User: The target is a bacterial Fis family transcriptional regulator.

Target sequence: MPSSKREQARTDRRLVSALTHACETAKAEMPGFCWLTHEVDYAAFPASLQVVWVFDTLADKNAALARGLVERMIGLTVEALDDAQVSLSNPSAHVHVDCEELCLRENAGDWQQRIKRKYARRG

Starting minibinder sequence: SNRLPDREFARQLEELIAALFRIVREPEALDPATVLRAAMDFLREESRDPEFLALADELEEMIENEEFDSFHKMRIASQVSRALQAWKARR

Structure prediction before any mutation:
């Protein structure tokens, strides 16, 4: 667990770098995929880490789920976490799928609000 | 209309997209305002596509508001990349 502000910043840089690579990979493979982002509370890290994979429309999201792409998203997340030197005991519980359409409808497009309300967890 | 042939437009925008992802991965390597401005200028100069022009406006807003944290940089890089894929699919 990173215990200092400097250690937390280094961990965050590794996470951002690795997850950016996962994002670039997914953009090449997954129709309708837009981006991903993560949320973390370093007081409860790594259990608080949540990764949200965002598709464009609800239809795109549902098509990806129907194709079983969740397994690919979990795999890419695990690879990114390994690269960032982050270990989670149950990675599938920390991977979420969402879409821009729902964020617009429910949160007026405010992703920081939506992530905090829906996905922020201590574990 | 488009000043560059479609193939060259796509190729140059792909290079700018790579730079946009690079300022996310390597926040100390390049000045983010420089890369964001290059992307903004390219989109405004070389495209008449409404989606690309709207993204140029978003890039300008990011620069003016100094929104250079990893969240905003990742979002815009991804949006520009997605827009290019959609534009290519229409060709």

Expert: Every structure and every effect on binding described here is computed, not measured.

User: Binder Phe21, in helix 1, rests against the target's Thr20, Glu24 and Lys27. Should I prioritize Phe21 to Asp when choosing which binders to make?

Expert: No, deprioritize it; predicted binding falls sharply. No reliable bound arrangement emerges. A short, charged side chain probably cannot replace the ring's packing, and target Glu24 may repel it.

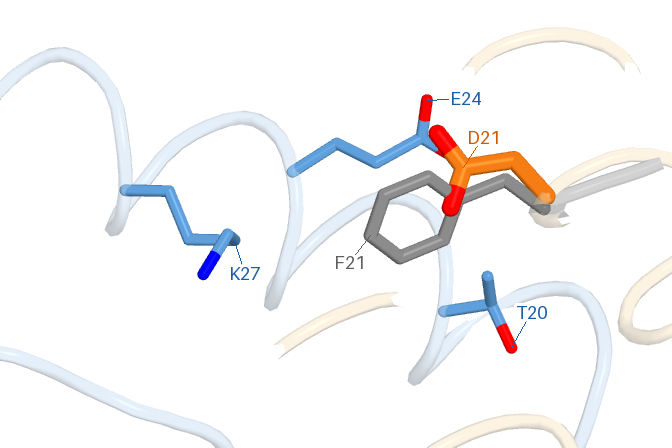
Phe21 to Asp overlaid on the parent's pose, with the old side chain gray, the new one orange, and target Thr20, Glu24 and Lys27 blue. In every panel, a dashed line is a polar contact in that particular model; the discussion ignores those that don't recur across predictions.

User: Binder Gln79, in helix 4, has no lasting target contact. Would the Gln79 to Arg variant be preferred over the parent sequence?

Expert: Yes, it is predicted to bind better, and it becomes the parent sequence. Arginine also finds no consistent partner, so contacts do not explain the gain.

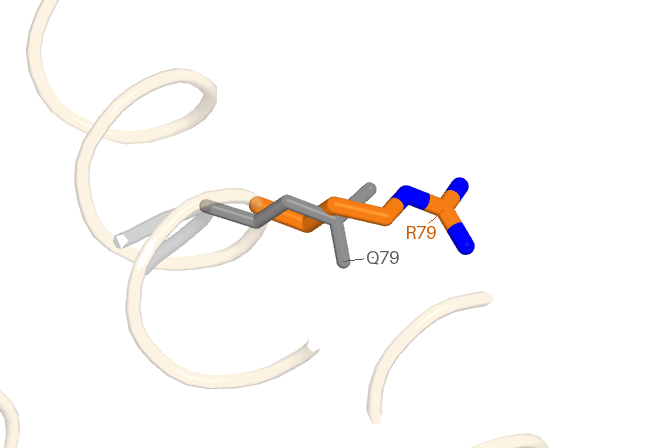
Gln79 to Arg, with no target residue near enough to draw.

User: Ala86, in the same binder helix, also lacks a steady contact. What would you expect from Ala86 to Lys?

Expert: Expect much stronger binding, probably; this mutation is carried forward. Lysine only grazes target Asp56, though attraction to that acidic loop residue may contribute.

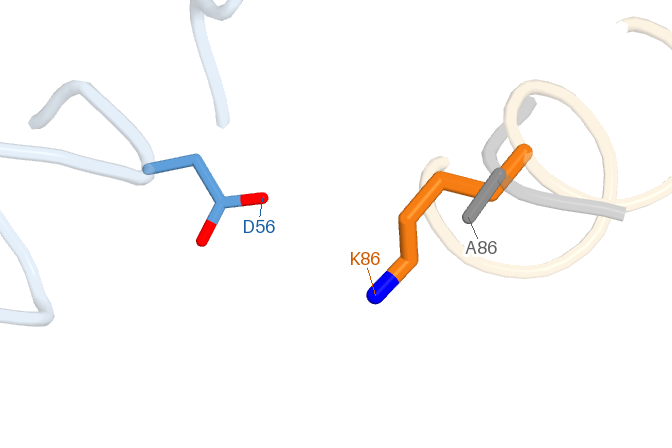
Ala86 to Lys beside target Asp56.

User: Binder Arg25, in helix 1, touches target Thr20 and His21 and forms a salt bridge with Glu24. Does the Arg25 to Tyr variant bind less well than the parent sequence?

Expert: Yes, far less well in the prediction. Tyrosine lies against target Ser17 and Thr20 without the salt bridge. Binder Arg75 gains contact with target Trp111, but binder Phe21 and Val24 lose target Glu24 and Thr20, respectively. The bulky ring may unsettle its neighbors.

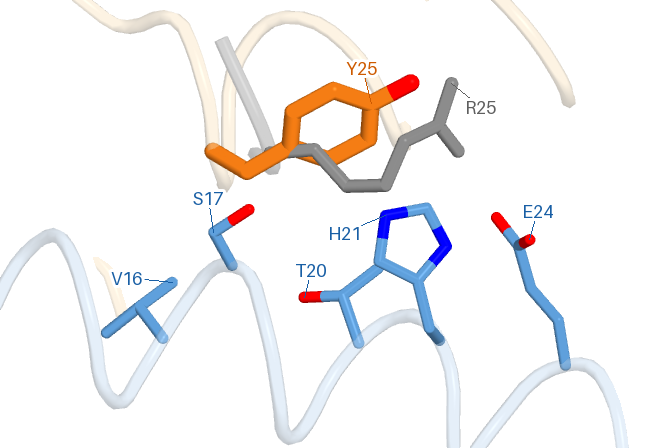
Arg25 to Tyr with target Ser17, Thr20, His21 and Glu24.

User: Binder Phe21 now sits against target Glu24 and Lys27. Should I prioritize Phe21 to Leu?

Expert: No, predicted binding drops steeply. The variant has no dependable pose, which suggests that hydrophobicity alone is insufficient and the ring's shape matters.

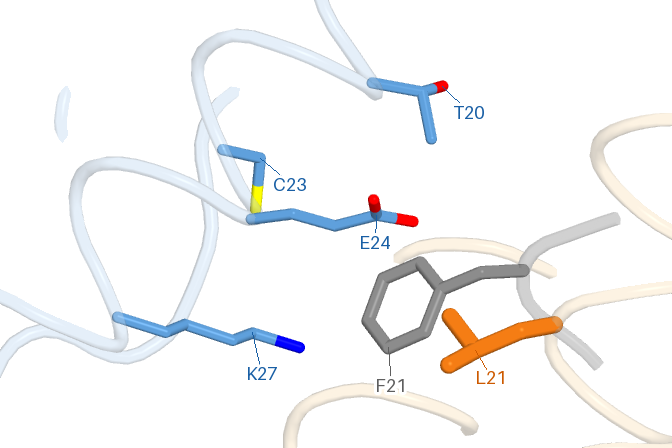
Phe21 to Leu with target Thr20, Cys23, Glu24 and Lys27.

User: Binder Gln85, in helix 4, just brushes target Lys27. Would Gln85 to Glu be preferred over the parent sequence?

Expert: No, neither is predicted to bind better, so the parent stays. Glutamate forms a salt bridge with target Lys27, but the cost of drawing both charges from water may cancel the benefit.

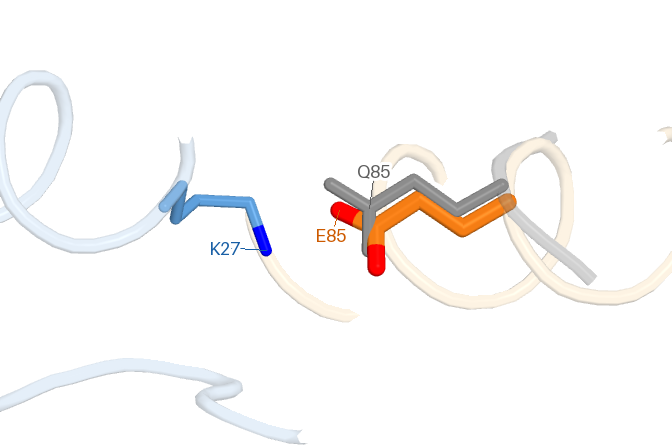
Gln85 to Glu beside target Lys27.

User: Binder Leu53, in helix 3, makes no sustained target contact. What would you expect from Leu53 to Gln?

Expert: Expect roughly unchanged binding. Glutamine does not engage the target either, consistent with a position outside the interface. Leucine stays.

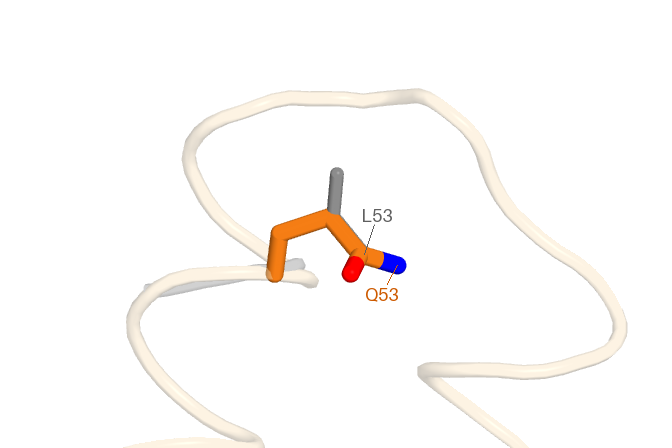
Leu53 to Gln, with no target residue close enough to show.

User: Binder Ser78, in helix 4, lies against Trp35 on a target strand. Does the Ser78 to Val variant bind less well than the parent sequence?

Expert: Yes, modelled binding is far weaker, and the binder cannot be placed with confidence. Branched valine may be too large for the space beside the tryptophan.

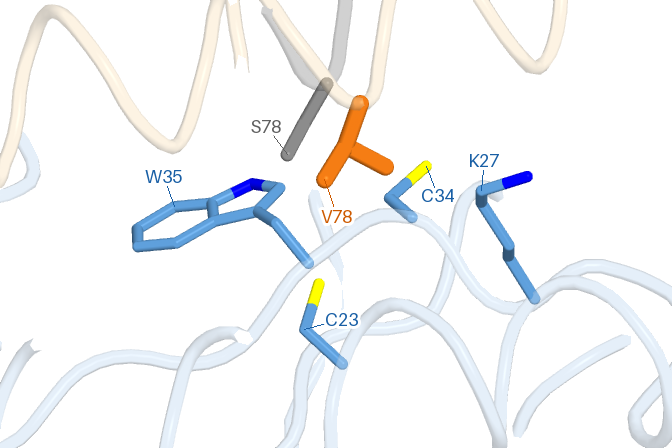
Ser78 to Val with target Cys23, Lys27, Cys34 and Trp35.

User: Binder Arg75, in helix 4, leans on target Trp35 and forms a salt bridge with Glu100. Should I prioritize Arg75 to Val?

Expert: No, deprioritize it; computed binding falls a long way. No convincing complex emerges, probably because valine has neither the reach to cover the tryptophan nor the charge to pair with the glutamate.

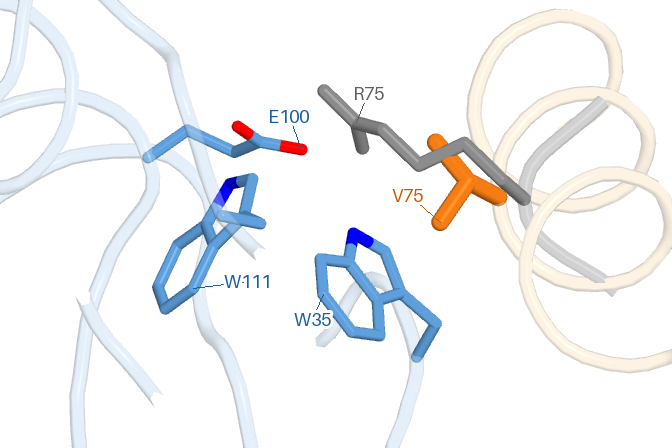
Arg75 to Val with target Trp35, Glu100 and Trp111.

User: Binder Arg25 still touches target Thr20 and His21 and pairs with Glu24. Would Arg25 to Asn be preferred over the parent sequence?

Expert: No, the parent is predicted to bind much better. The variant's placement is uncertain. Short, polar asparagine likely gives up both the salt bridge and the packing supplied by arginine's long stem.

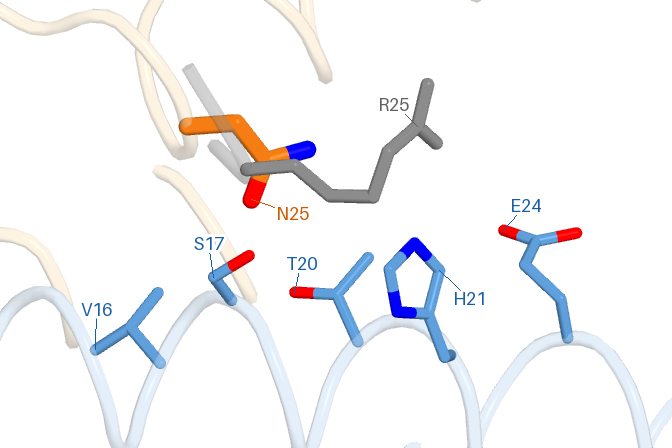
Arg25 to Asn with target Ser17, Thr20, His21 and Glu24.

User: Returning to binder Ser78, against target Trp35, what would you expect from Ser78 to Gly?

Expert: Expect much stronger binding, probably; this variant becomes the parent sequence. Glycine only skims target Cys34 and Trp35. Binder Phe21 gains target Cys23, binder Arg75 gains target Trp111, and binder Phe71 trades target Gln112 for Thr37. Removing the side chain may let the helix settle closer, which also fits the valine result.

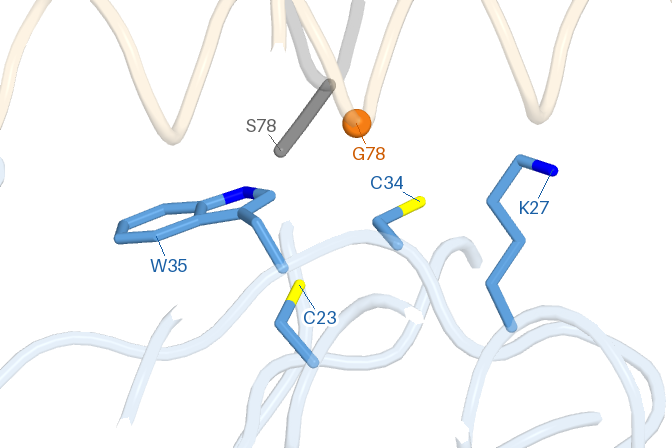
Ser78 to Gly with target Cys23, Lys27, Cys34 and Trp35.

User: Binder Ser70, in helix 4, touches target Val16. Does the Ser70 to Arg variant bind less well than the parent sequence?

Expert: No, it is predicted to bind about as well, and serine stays. Arginine forms a salt bridge with target Asp12, hydrogen bonds to Thr37 and the His38 backbone, and rests on His38. Immobilizing a flexible, well-hydrated side chain may offset those gains.

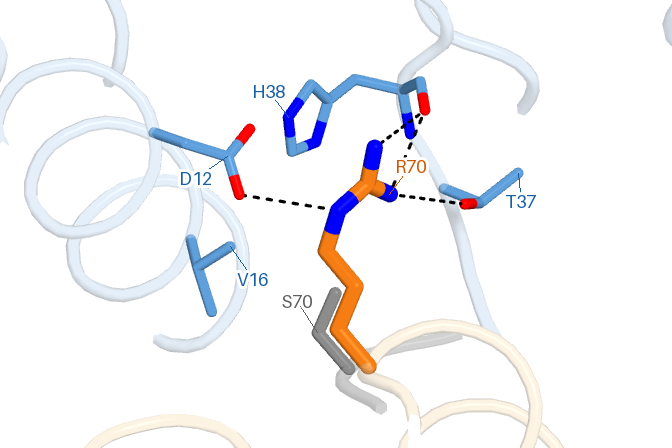
Ser70 to Arg with target Asp12, Val16, Thr37 and His38.

User: Binder Phe21 now covers target Cys23, Glu24 and Lys27. Should I prioritize Phe21 to Pro?

Expert: No, predicted binding falls. Proline keeps only target Glu24, and binder Arg25 loses its salt bridge to that residue. Losing the aromatic surface is again a likely cause, and proline may also distort helix 1.

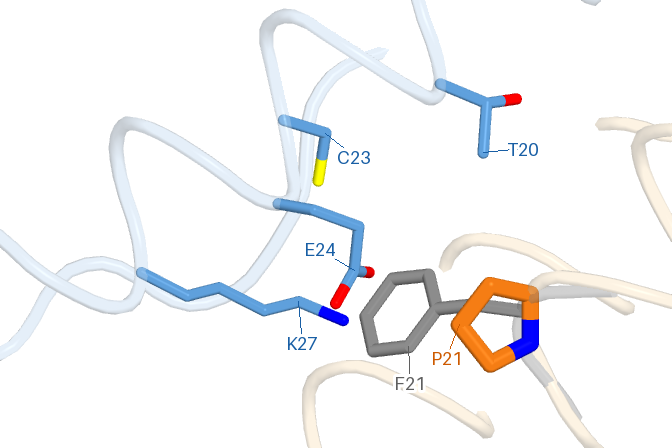
Phe21 to Pro with target Thr20, Cys23, Glu24 and Lys27.

User: Binder Met74, in helix 4, nestles among target Thr20, Cys23 and Leu36. Would Met74 to Glu be preferred over the parent sequence?

Expert: No, the parent binds far better in the prediction. Glutamate makes only glancing contact with target Val16, Thr20, Trp35, Leu36 and Thr37, although binder Arg79 now reaches target Cys34. This largely nonpolar patch between helix and strand probably accommodates a charge poorly.

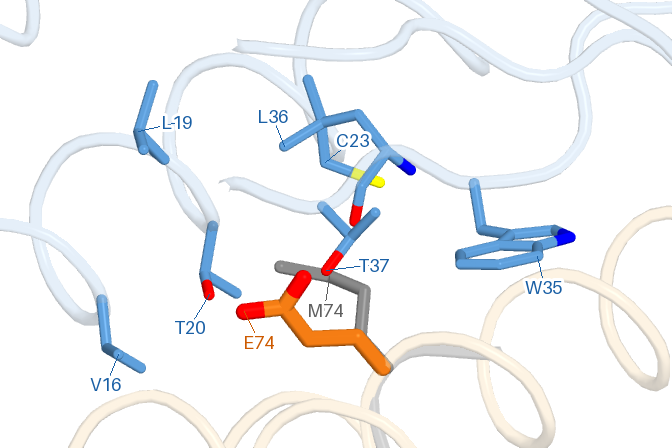
Met74 to Glu with target Val16, Thr20, Cys23, Trp35, Leu36 and Thr37.

User: Binder Phe71, in helix 4, contacts target Trp35, Thr37 and Trp111. What would you expect from Phe71 to Gln?

Expert: Expect roughly unchanged binding, so the parent stays. Glutamine still meets target Trp35 and hydrogen bonds to Thr37, while binder Met74 picks up target Trp35. These contacts may compensate for the missing ring.

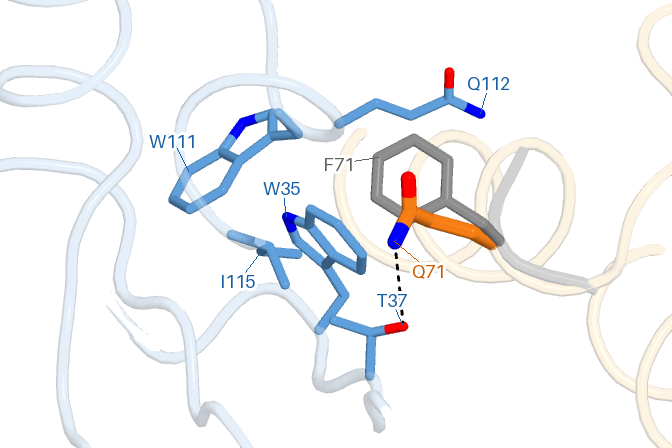
Phe71 to Gln with target Trp35, Thr37 and Trp111.

User: Binder Arg82, in helix 4, lies along target Gly32, Cys34 and Asp56, with salt bridges to Asp56 and Asp60. Does the Arg82 to His variant bind less well than the parent sequence?

Expert: No, about as well by prediction, and arginine is retained. Histidine keeps the packing and replaces the salt bridges with a hydrogen bond to target Asp56, suggesting that a full positive charge is dispensable here.

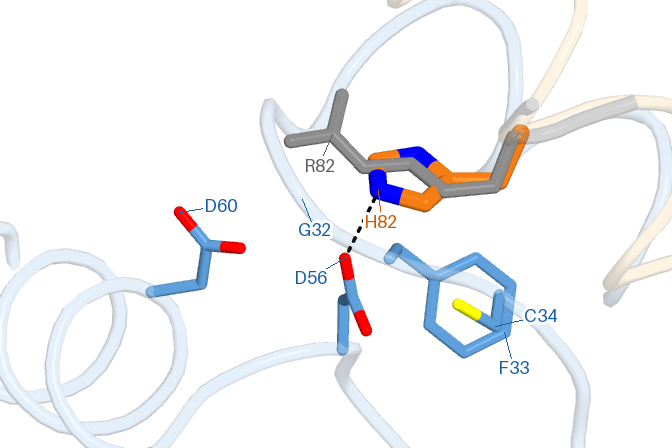
Arg82 to His with target Gly32, Cys34, Asp56 and Asp60.

User: Binder Arg25 now touches target Ser17 and Thr20 while pairing with Glu24. Should I prioritize Arg25 to Leu?

Expert: There is no particular reason to; predicted binding is about the same, and the parent stays. Leucine fits against target Ser17, Thr20 and His21. Its packing may replace the salt bridge in a way that bulky tyrosine and polar asparagine cannot, though those mutations belong to an earlier parent.

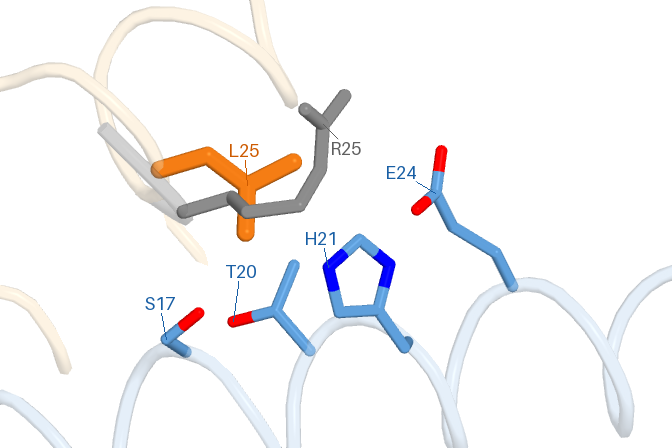
Arg25 to Leu with target Ser17, Thr20, His21 and Glu24.

User: Binder Ser70 still rests against target Val16. Would Ser70 to Leu be preferred over the parent sequence?

Expert: No, the parent is predicted to bind much better. Leucine also touches target Val16, but binder Phe71 loses target Thr37. Size alone is an unlikely cause, since arginine is tolerated. Branched leucine may crowd the site while offering no polar contacts in return.

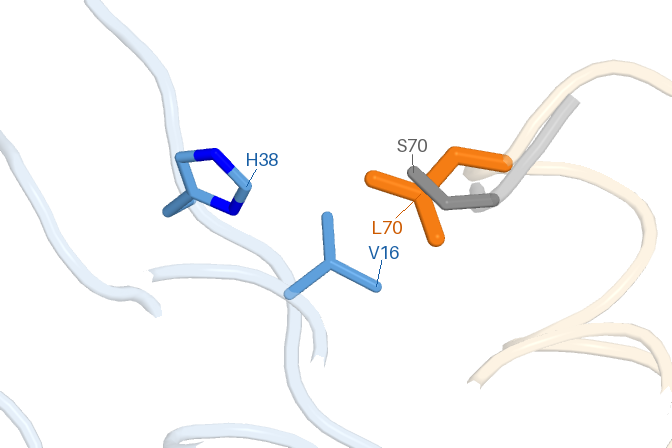
Ser70 to Leu with target Val16 and His38.

User: Which variant ranks best overall?

Expert: The one combining Gln79 to Arg, Ala86 to Lys and Ser78 to Gly. It is predicted to bind far better than the starting sequence, with a confidently modelled interface.

Its sequence: SNRLPDREFARQLEELIAALFRIVREPEALDPATVLRAAMDFLREESRDPEFLALADELEEMIENEEFDSFHKMRIAGRVSRALQKWKARR

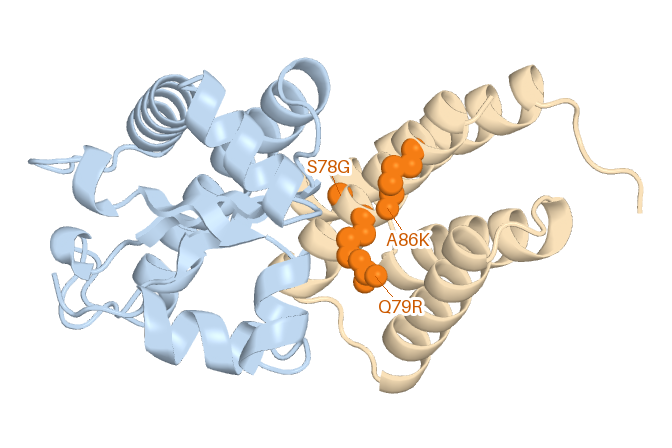
The whole final complex, with the target pale blue, the binder pale orange, and side chains that differ from the start as orange spheres.

User: What does this target want from a binder?

Expert: The predictions favor binder helix 1 lying along the target helix bearing Thr20 and Glu24, with helix 4 close against target Trp35. The binder's main supports appear to be aromatic Phe21, nonpolar Met74, and long, positive Arg75, which meets target Trp35 and Trp111 and pairs with Glu100. Glycine is favored at binder position 78, where space seems tight. So are Lys86, which forms a salt bridge with target Asp56 in the final model, and Arg79, whose benefit remains unexplained.

Other binder positions allow a choice: arginine or leucine at 25, serine or arginine at 70, phenylalanine or glutamine at 71, arginine or histidine at 82, and glutamine or glutamate at 85. An added salt bridge does not necessarily improve predicted binding.

The predictions favor avoiding aspartate, leucine or proline at binder position 21, tyrosine or asparagine at 25, leucine at 70, glutamate at 74, and valine at 75 or 78.